Engineer: This site asks a binder to cover a helix bearing aromatic and aliphatic side chains while also satisfying the charges and backbone groups of a nearby loop. The target is an archaeal transcription elongation factor, possibly one domain of it, and the binder is a nanobody.

Target sequence: MGRRRRKVVHIPKKRLPKFFSCPRCGKETVRVEIFREESRANVGCSSCGLQEEFQLKSAQSEVDVYCMFTDRIYGSSRRASAKDGKEV

Starting nanobody: QVQLVESGGGLVQAGGSLRLSCTASGRTDNILFMAWFRQAPGKERDRVSAIRISSGRTWYHDSVKGRFTISRDNAKNTVYLQMNSLKPEDTAVYYCAADQVNYDDDPYAQMYWGQGTQVTVSS

Predicted starting complex, target first:
Amino acid sequence: MGRRRRKVVHIPKKRLPKFFSCPRCGKETVRVEIFREESRANVGCSSCGLQEEFQLKSAQSEVDVYCMFTDRIYGSSRRASAKDGKEV
Amino acid sequence: QVQLVESGGGLVQAGGSLRLSCTASGRTDNILFMAWFRQAPGKERDRVSAIRISSGRTWYHDSVKGRFTISRDNAKNTVYLQMNSLKPEDTAVYYCAADQVNYDDDPYAQMYWGQGTQVTVSS
Repeated sequence: MGRRRRKVVHIPKKRLPKFFSCPRCGKETVRVEIFREESRANVGCSSCGLQEEFQLKSAQSEVDVYCMFTDRIYGSSRRASAKDGKEV
Repeated sequence: QVQLVESGGGLVQAGGSLRLSCTASGRTDNILFMAWFRQAPGKERDRVSAIRISSGRTWYHDSVKGRFTISRDNAKNTVYLQMNSLKPEDTAVYYCAADQVNYDDDPYAQMYWGQGTQVTVSS
């Protein structure tokens, strides 16, 4: 990664929207919205229409919420579905 | 960031088998999942299969269930897609993808892609 000069003119840059990759369609169109006073977040993909809502337990970051989103889309626990990928 | 290299594509007769490999190099930590996508001519890239790195949980598109198997070799940072009972409809460029968390001053997650490997299934 080369060093980039992305902070030249934007002092409050920390508030810029970040787009994440969609675990279903692969496009960089997932947005995480955090509502701290309501302890919740919305995550949605504007390309394929995935949409999830989460209750936040503490000061979880956008990345933390995104990780929860990917867990939900691929399932959150090991159980009988492990048989789906074990055939050799 | 992670770098991904696919291999194992080629030309095969319908009913045949191929095994794709995807090796991760560079930064390989904090990968949430690795996946195979495919793109046929004139179509959008479609998700084929995925594996959650932390748990080993797998996912398959309905069109490949029972025919394709995703697996991972932890020691080699390599993910495989065993493709059996191939059909002409499976013809596509197959892409390996990894969704990686990057922790620095401005944490983010991003999906990284290999260059793709062609799979052609003839009737």

How do they meet?

Analyst: Every structure and outcome here comes from computation, and none from measurement. Numbering is sequential along each chain and follows no antibody scheme. The binder's F33, R47, A50 and W59 surround target Y74, while its L32, D99 and A109 meet target Y66. Its CDR3 also reaches the target loop around K18 and S21.

Engineer: The first round makes two changes in CDR2, R52D and R57T. What happens?

Analyst: The variant ranks far lower than the starting design. Binder R52 has a hydrogen bond to target T70 and a salt bridge with D71, and binder R57 rests against target G75. The variant has no reliable placement, so its contacts are unknown. An aspartate facing target D71 could turn attraction into repulsion, but the two changes are not separated.

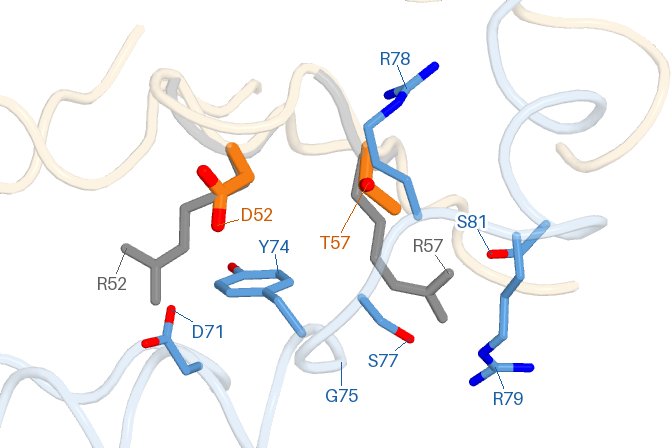
R52D and R57T, laid onto the earlier pose near target D71, Y74 and G75, with old side chains gray, new ones orange and target residues blue. Dashes in these pictures mark polar contacts in a single prediction; the text goes by what most predictions agree on, which may be fewer bonds.

Engineer: What about M111V, in CDR3?

Analyst: Predicted affinity decreases sharply. The methionine lies against target S21 and G26, with its backbone hydrogen-bonded to S21. With valine, no dependable complex emerges. A shorter side chain that branches close to the backbone may fit this loop poorly.

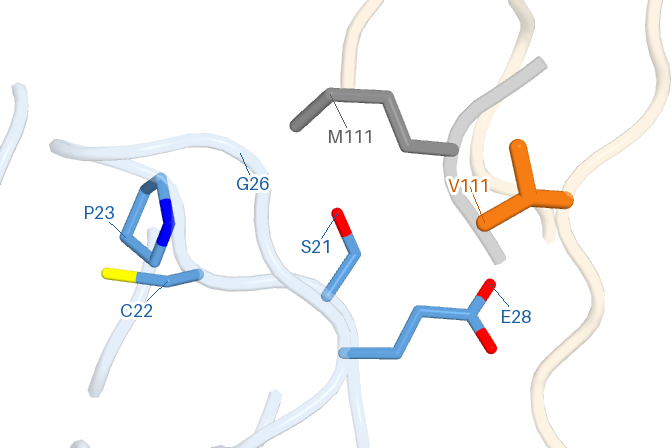
M111V beside target S21, P23 and G26.

Engineer: And S55N together with D99S?

Analyst: That pair comes out far behind in the prediction. Binder S55, in CDR2, has no lasting target contact, whereas D99, in CDR3, touches target Y66 and hydrogen-bonds to it. The variant's position is uncertain. Serine may be too short to do the aspartate's job, though S55N could also contribute.

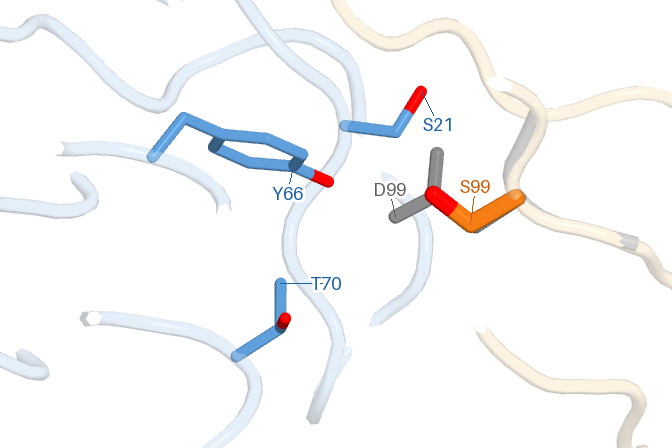
D99S, overlaid on the earlier pose, with target S21, Y66 and T70.

Engineer: How does D99W fare on its own?

Analyst: It ranks far lower, so the starting design remains the best so far. A bulky ring replaces the small carboxylate that bonds to target Y66, and the binder can no longer be placed with confidence. The likely inference is that there is too little room for tryptophan.

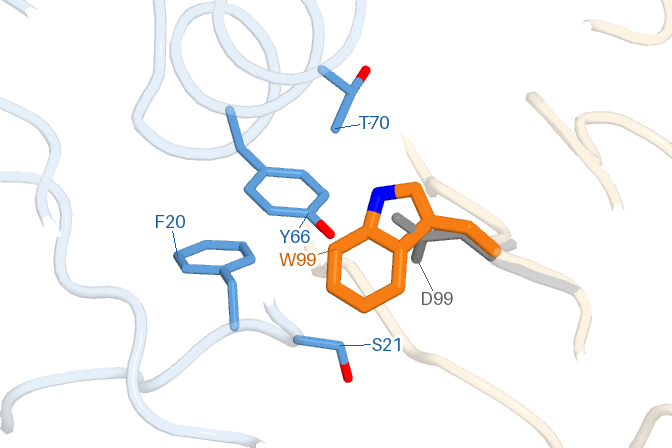
D99W, superimposed on the earlier pose, among target F20, S21, Y66 and T70.

Engineer: The next round combines L32F in CDR1 with D106S in CDR3.

Analyst: Predicted affinity decreases by a large margin. Binder L32 sits against Y66 and C67 on the target helix, and binder D106 forms a salt bridge with target K18. No trustworthy arrangement shows what replaces those contacts. Crowding by phenylalanine, loss of the charge pair, or both could be responsible.

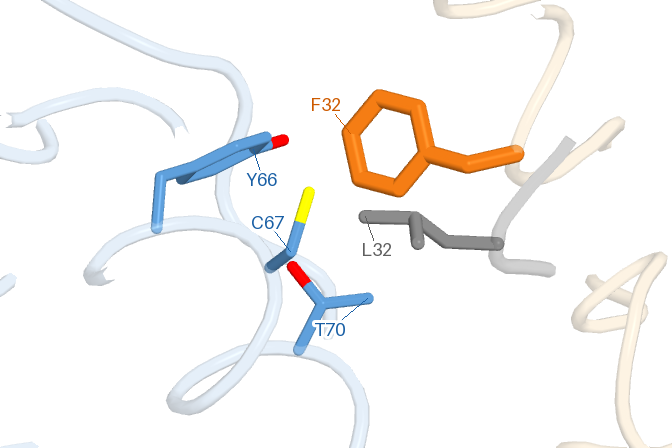
L32F next to target Y66, C67 and T70.

Engineer: What do R57G and Q110K do together?

Analyst: They come out ahead in the prediction, and both carry forward in the best design so far. Glycine gives up the CDR2 arginine's contact with target G75. In CDR3, lysine only grazes target S21 and E28, as glutamine does. These contacts don't explain the gain. A positive charge near target E28 might help, but neither change can take the credit alone.

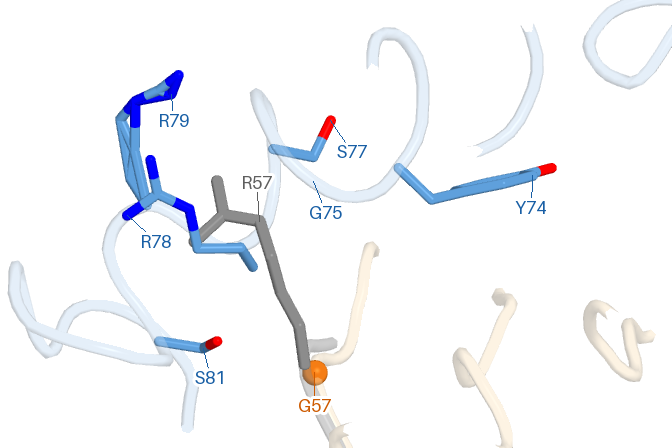
R57G near target Y74, G75 and R78.

Engineer: From that design, what does Y103L do?

Analyst: It ranks lower. This CDR3 tyrosine brushes target V63 and C67, while leucine makes no steady contact. Binder L32 also loses its contact with target T70, so the tyrosine may help position other residues despite touching little itself.

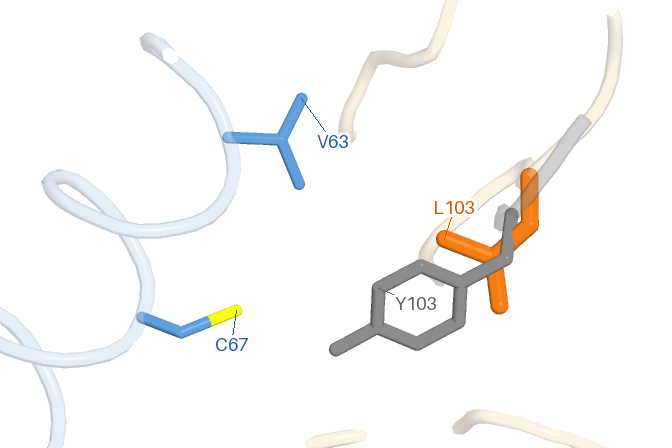
Y103L with target V63 and C67.

Engineer: And Y108R, further along CDR3?

Analyst: Predicted affinity decreases. Tyrosine lightly touches target V63, and arginine only skims F20 and V63. Elsewhere, binder R47 loses its hydrogen bond to target Y74, and binder P107 loses contact with target V63. The cost may therefore be indirect, arising from how the binder sits.

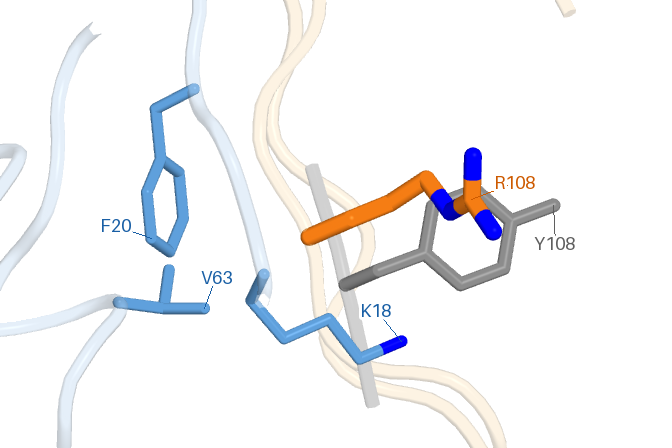
Y108R beside target K18, F20 and V63.

Engineer: What happens with D99L?

Analyst: It ranks about level with the best design so far and is not kept. Leucine still lies against target Y66 but cannot make the aspartate's hydrogen bond. The binder shifts: its V101 reaches target Y66, and its A109 pairs backbone to backbone with target S21. Meanwhile, binder L32 leaves target T70, binder P107 leaves target V63, and binder R47 loses its bond to target Y74. The gains may offset the losses, and a charge at position 99 appears dispensable in this setting.

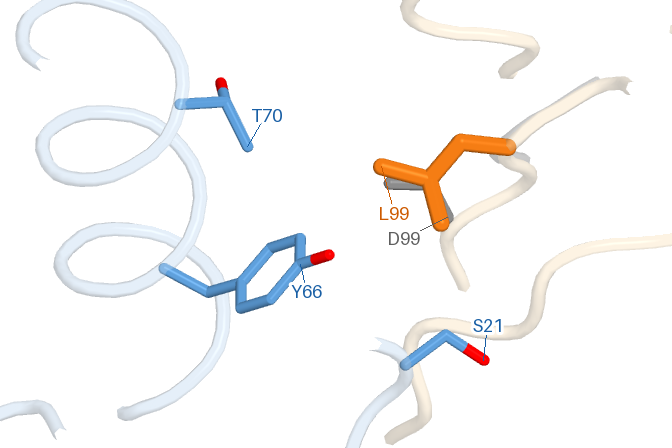
D99L among target S21, Y66 and T70.

Engineer: How about V101L, also in CDR3?

Analyst: Predicted affinity increases, and this becomes the best design so far. Valine only brushes target V63 and C67, whereas leucine settles against V63 and Y66. Its extra carbon plausibly supplies the reach to cover this hydrophobic patch. Target S21 also gains hydrogen bonds from binder D99 and the backbone of binder A109. That seems to outweigh the lost packing of binder L32 and D99 against target T70 and Y66, respectively, and the lost bond from binder R47 to target Y74.

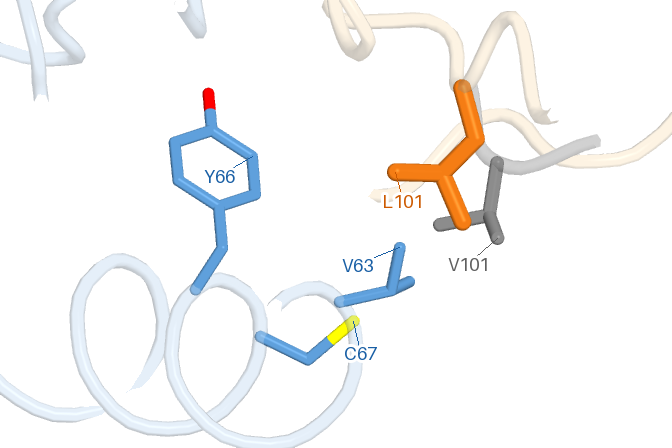
V101L next to target V63, Y66 and C67.

Engineer: With L101 in the binder, what does R52H do?

Analyst: Predicted affinity is essentially unchanged, and arginine stays. Arginine hydrogen-bonds to target T70, forms a salt bridge with D71 and lies against D71 and Y74. Histidine hydrogen-bonds to D71 and touches D71, Y74 and G75. This suggests that a polar ring can stand in for the charge pair.

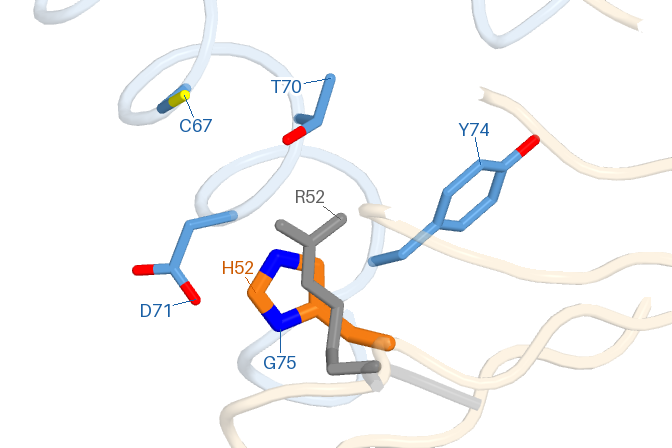
R52H with target T70, D71, Y74 and G75.

Engineer: And P107S, in CDR3?

Analyst: The two come out about even in the prediction, so proline remains. Proline rests on target E28, while serine makes only glancing contact with F19 and E28. Neither that packing nor proline's rigidity seems essential here.

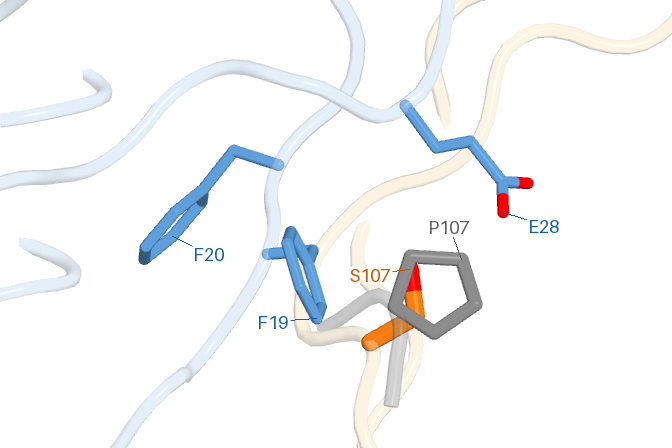
P107S near target F19, F20 and E28.

Engineer: What follows from L101F?

Analyst: It ranks far lower. Leucine contacts target V63 and Y66, but phenylalanine keeps only V63. Target S21 loses hydrogen bonds from binder D99, A109 and K110, although binder D99 regains packing against target Y66 and binder D106 regains its salt bridge with target K18. Taken with valine, this suggests a narrow size preference: valine falls short, leucine fits, and a rigid ring disturbs the surrounding CDR3.

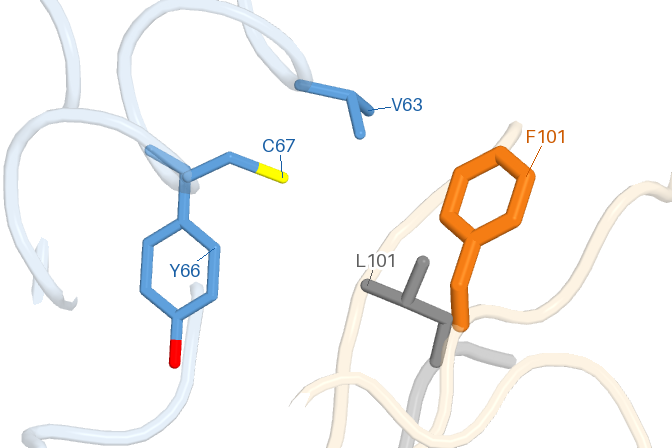
L101F beside target V63, Y66 and C67.

Engineer: How does M111V fare in the best design so far?

Analyst: It comes out far behind in the prediction. Methionine's contact with target G26 gives way to faint contacts with S21 and E28, and the binder moves. Its F33 leaves target P23 and T70, and its D99 loses the bond to target S21. New contacts with target K18, C67 and the P23 backbone apparently don't compensate. Valine fares badly in both backgrounds, which supports a preference for methionine's length and flexibility.

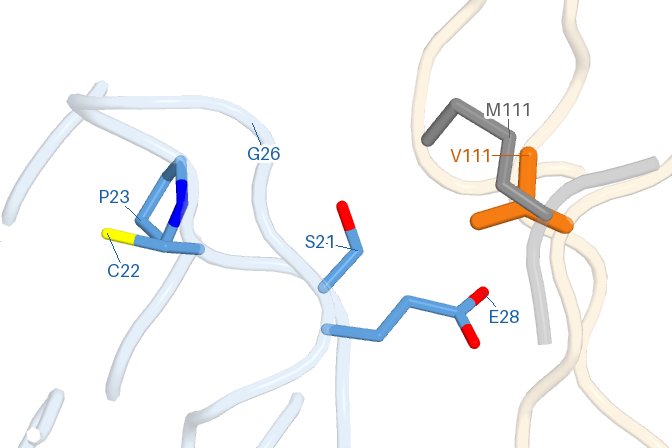
M111V among target S21, G26 and E28.

Engineer: What about W59H, in CDR2?

Analyst: There is a large decrease in predicted affinity. Both rings lie against target Y74, and the only other difference is added packing between binder D99 and target Y66, so the contacts don't account for it. One possibility is that the smaller, more polar histidine buries target Y74 less well.

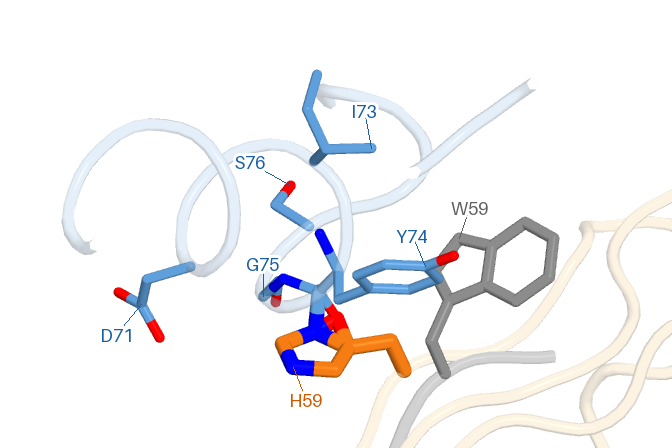
W59H next to target I73, Y74 and G75.

Engineer: And A109M, in CDR3?

Analyst: That variant ranks far lower. Alanine nestles against target F20 and Y66 while its backbone hydrogen-bonds to S21, so it meets both loop and helix. Methionine yields no reliable placement. Probably the longer side chain cannot fit while the backbone stays that close.

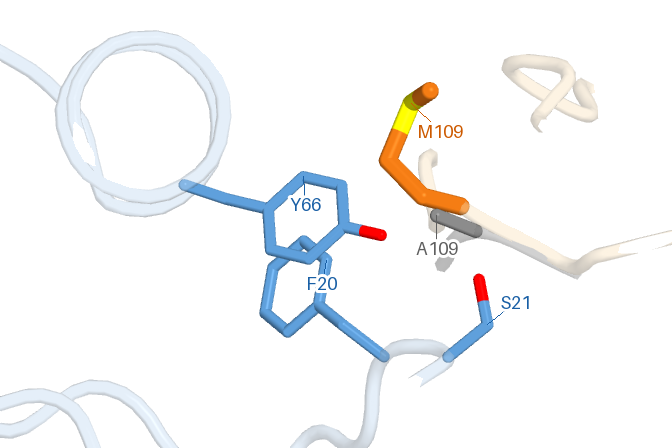
A109M, laid onto the earlier pose, with target F20, S21 and Y66.

Engineer: What does L32F do by itself?

Analyst: Predicted affinity decreases steeply. Leucine fits against target Y66 and C67, while phenylalanine leaves the arrangement of the complex uncertain, perhaps because its ring crowds the helix. The change is thus costly alone in this background, although that does not clear D106S in the earlier pair.

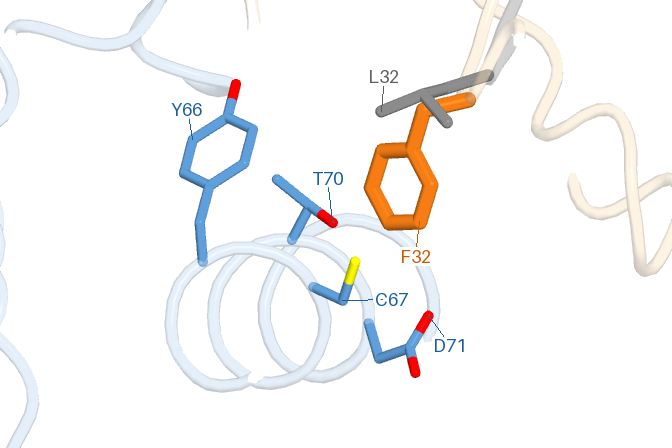
L32F near target Y66, C67, T70 and D71.

Engineer: Another round pairs D99L with D106Y. How does it compare?

Analyst: It falls far behind in the prediction. Binder D99 hydrogen-bonds to target S21 and Y66, whereas leucine offers only packing against Y66 and T70. Binder D106 bonds to the backbone of target F19, whereas tyrosine touches P17 and bonds to E62. The binder shifts, and its K110 loses a backbone bond to target S21. D99L alone is neutral in the earlier design, which might implicate D106Y, but D99 has since gained its bond to target S21, so either could matter.

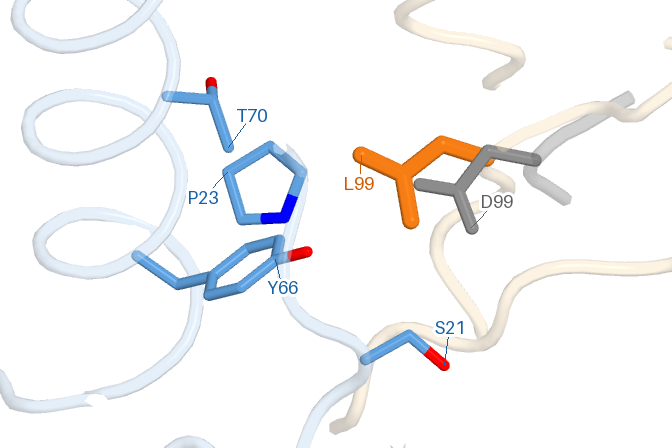
D99L beside target S21, P23, Y66 and T70.

Engineer: And D106I with M111W?

Analyst: The pair ranks far lower. Isoleucine gives up the aspartate's bond to the target F19 backbone and touches target R15. Tryptophan leaves methionine's place by target G26 to lie against S21 and hydrogen-bond to Y66. Binder D99 gains packing against target Y66, but binder F33 and R52 lose theirs against target P23 and D71, respectively, and binder A109 loses a bond to target S21. The new contacts may come at the expense of the existing fit, though neither change is isolated.

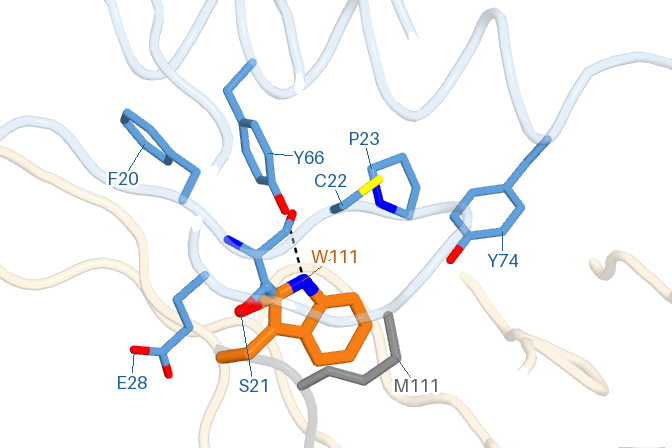
M111W among target F20, S21, P23 and Y66.

Engineer: Which design is best overall?

Analyst: The one carrying R57G, V101L and Q110K. It ranks far higher than the start, and its interface is predicted with confidence.

Final nanobody: QVQLVESGGGLVQAGGSLRLSCTASGRTDNILFMAWFRQAPGKERDRVSAIRISSGGTWYHDSVKGRFTISRDNAKNTVYLQMNSLKPEDTAVYYCAADQLNYDDDPYAKMYWGQGTQVTVSS

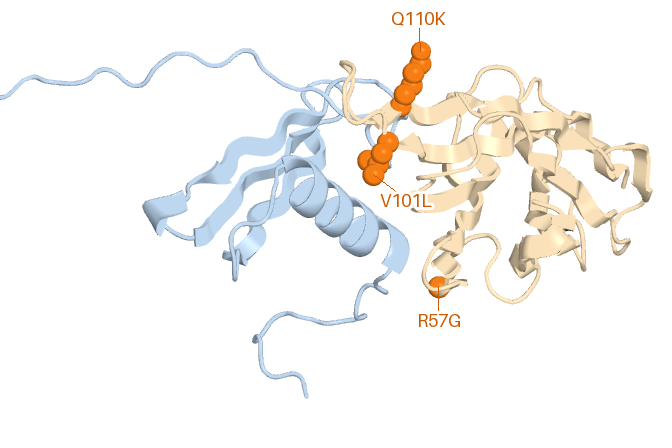
The whole final complex, with the target pale blue, the binder pale orange and the side chains that differ from the start as orange spheres.

Engineer: So what does this target want from a binder?

Analyst: Along the target helix, the predictions favor hydrophobic side chains of closely matched size. Leucines at binder positions 32 and 101 cover target V63, Y66 and C67, and phenylalanine is strongly disfavored at either. Around target Y74, they favor tryptophan over histidine at binder position 59, alongside the binder's unvaried F33, R47 and A50. Binder position 52 accepts arginine or histidine as a partner for target D71.

Along the target loop, they favor a close-fitting CDR3 that hydrogen-bonds to target F19 and S21. In the binder, that means a small alanine at 109, a flexible methionine at 111 and retained tyrosines at 103 and 108. Its aspartates at 99 and 106 supply some of those bonds, though leucine is tolerated at 99 in one background and 106 is never changed alone. Binder G57 and K110 are favored as a pair, with the lysine forming a salt bridge to target E28 in the final model. The predictions argue against tryptophan at 99, methionine at 109 and valine at 111, and suggest caution with any change that adds contacts while giving up the hydrogen bonds to target S21.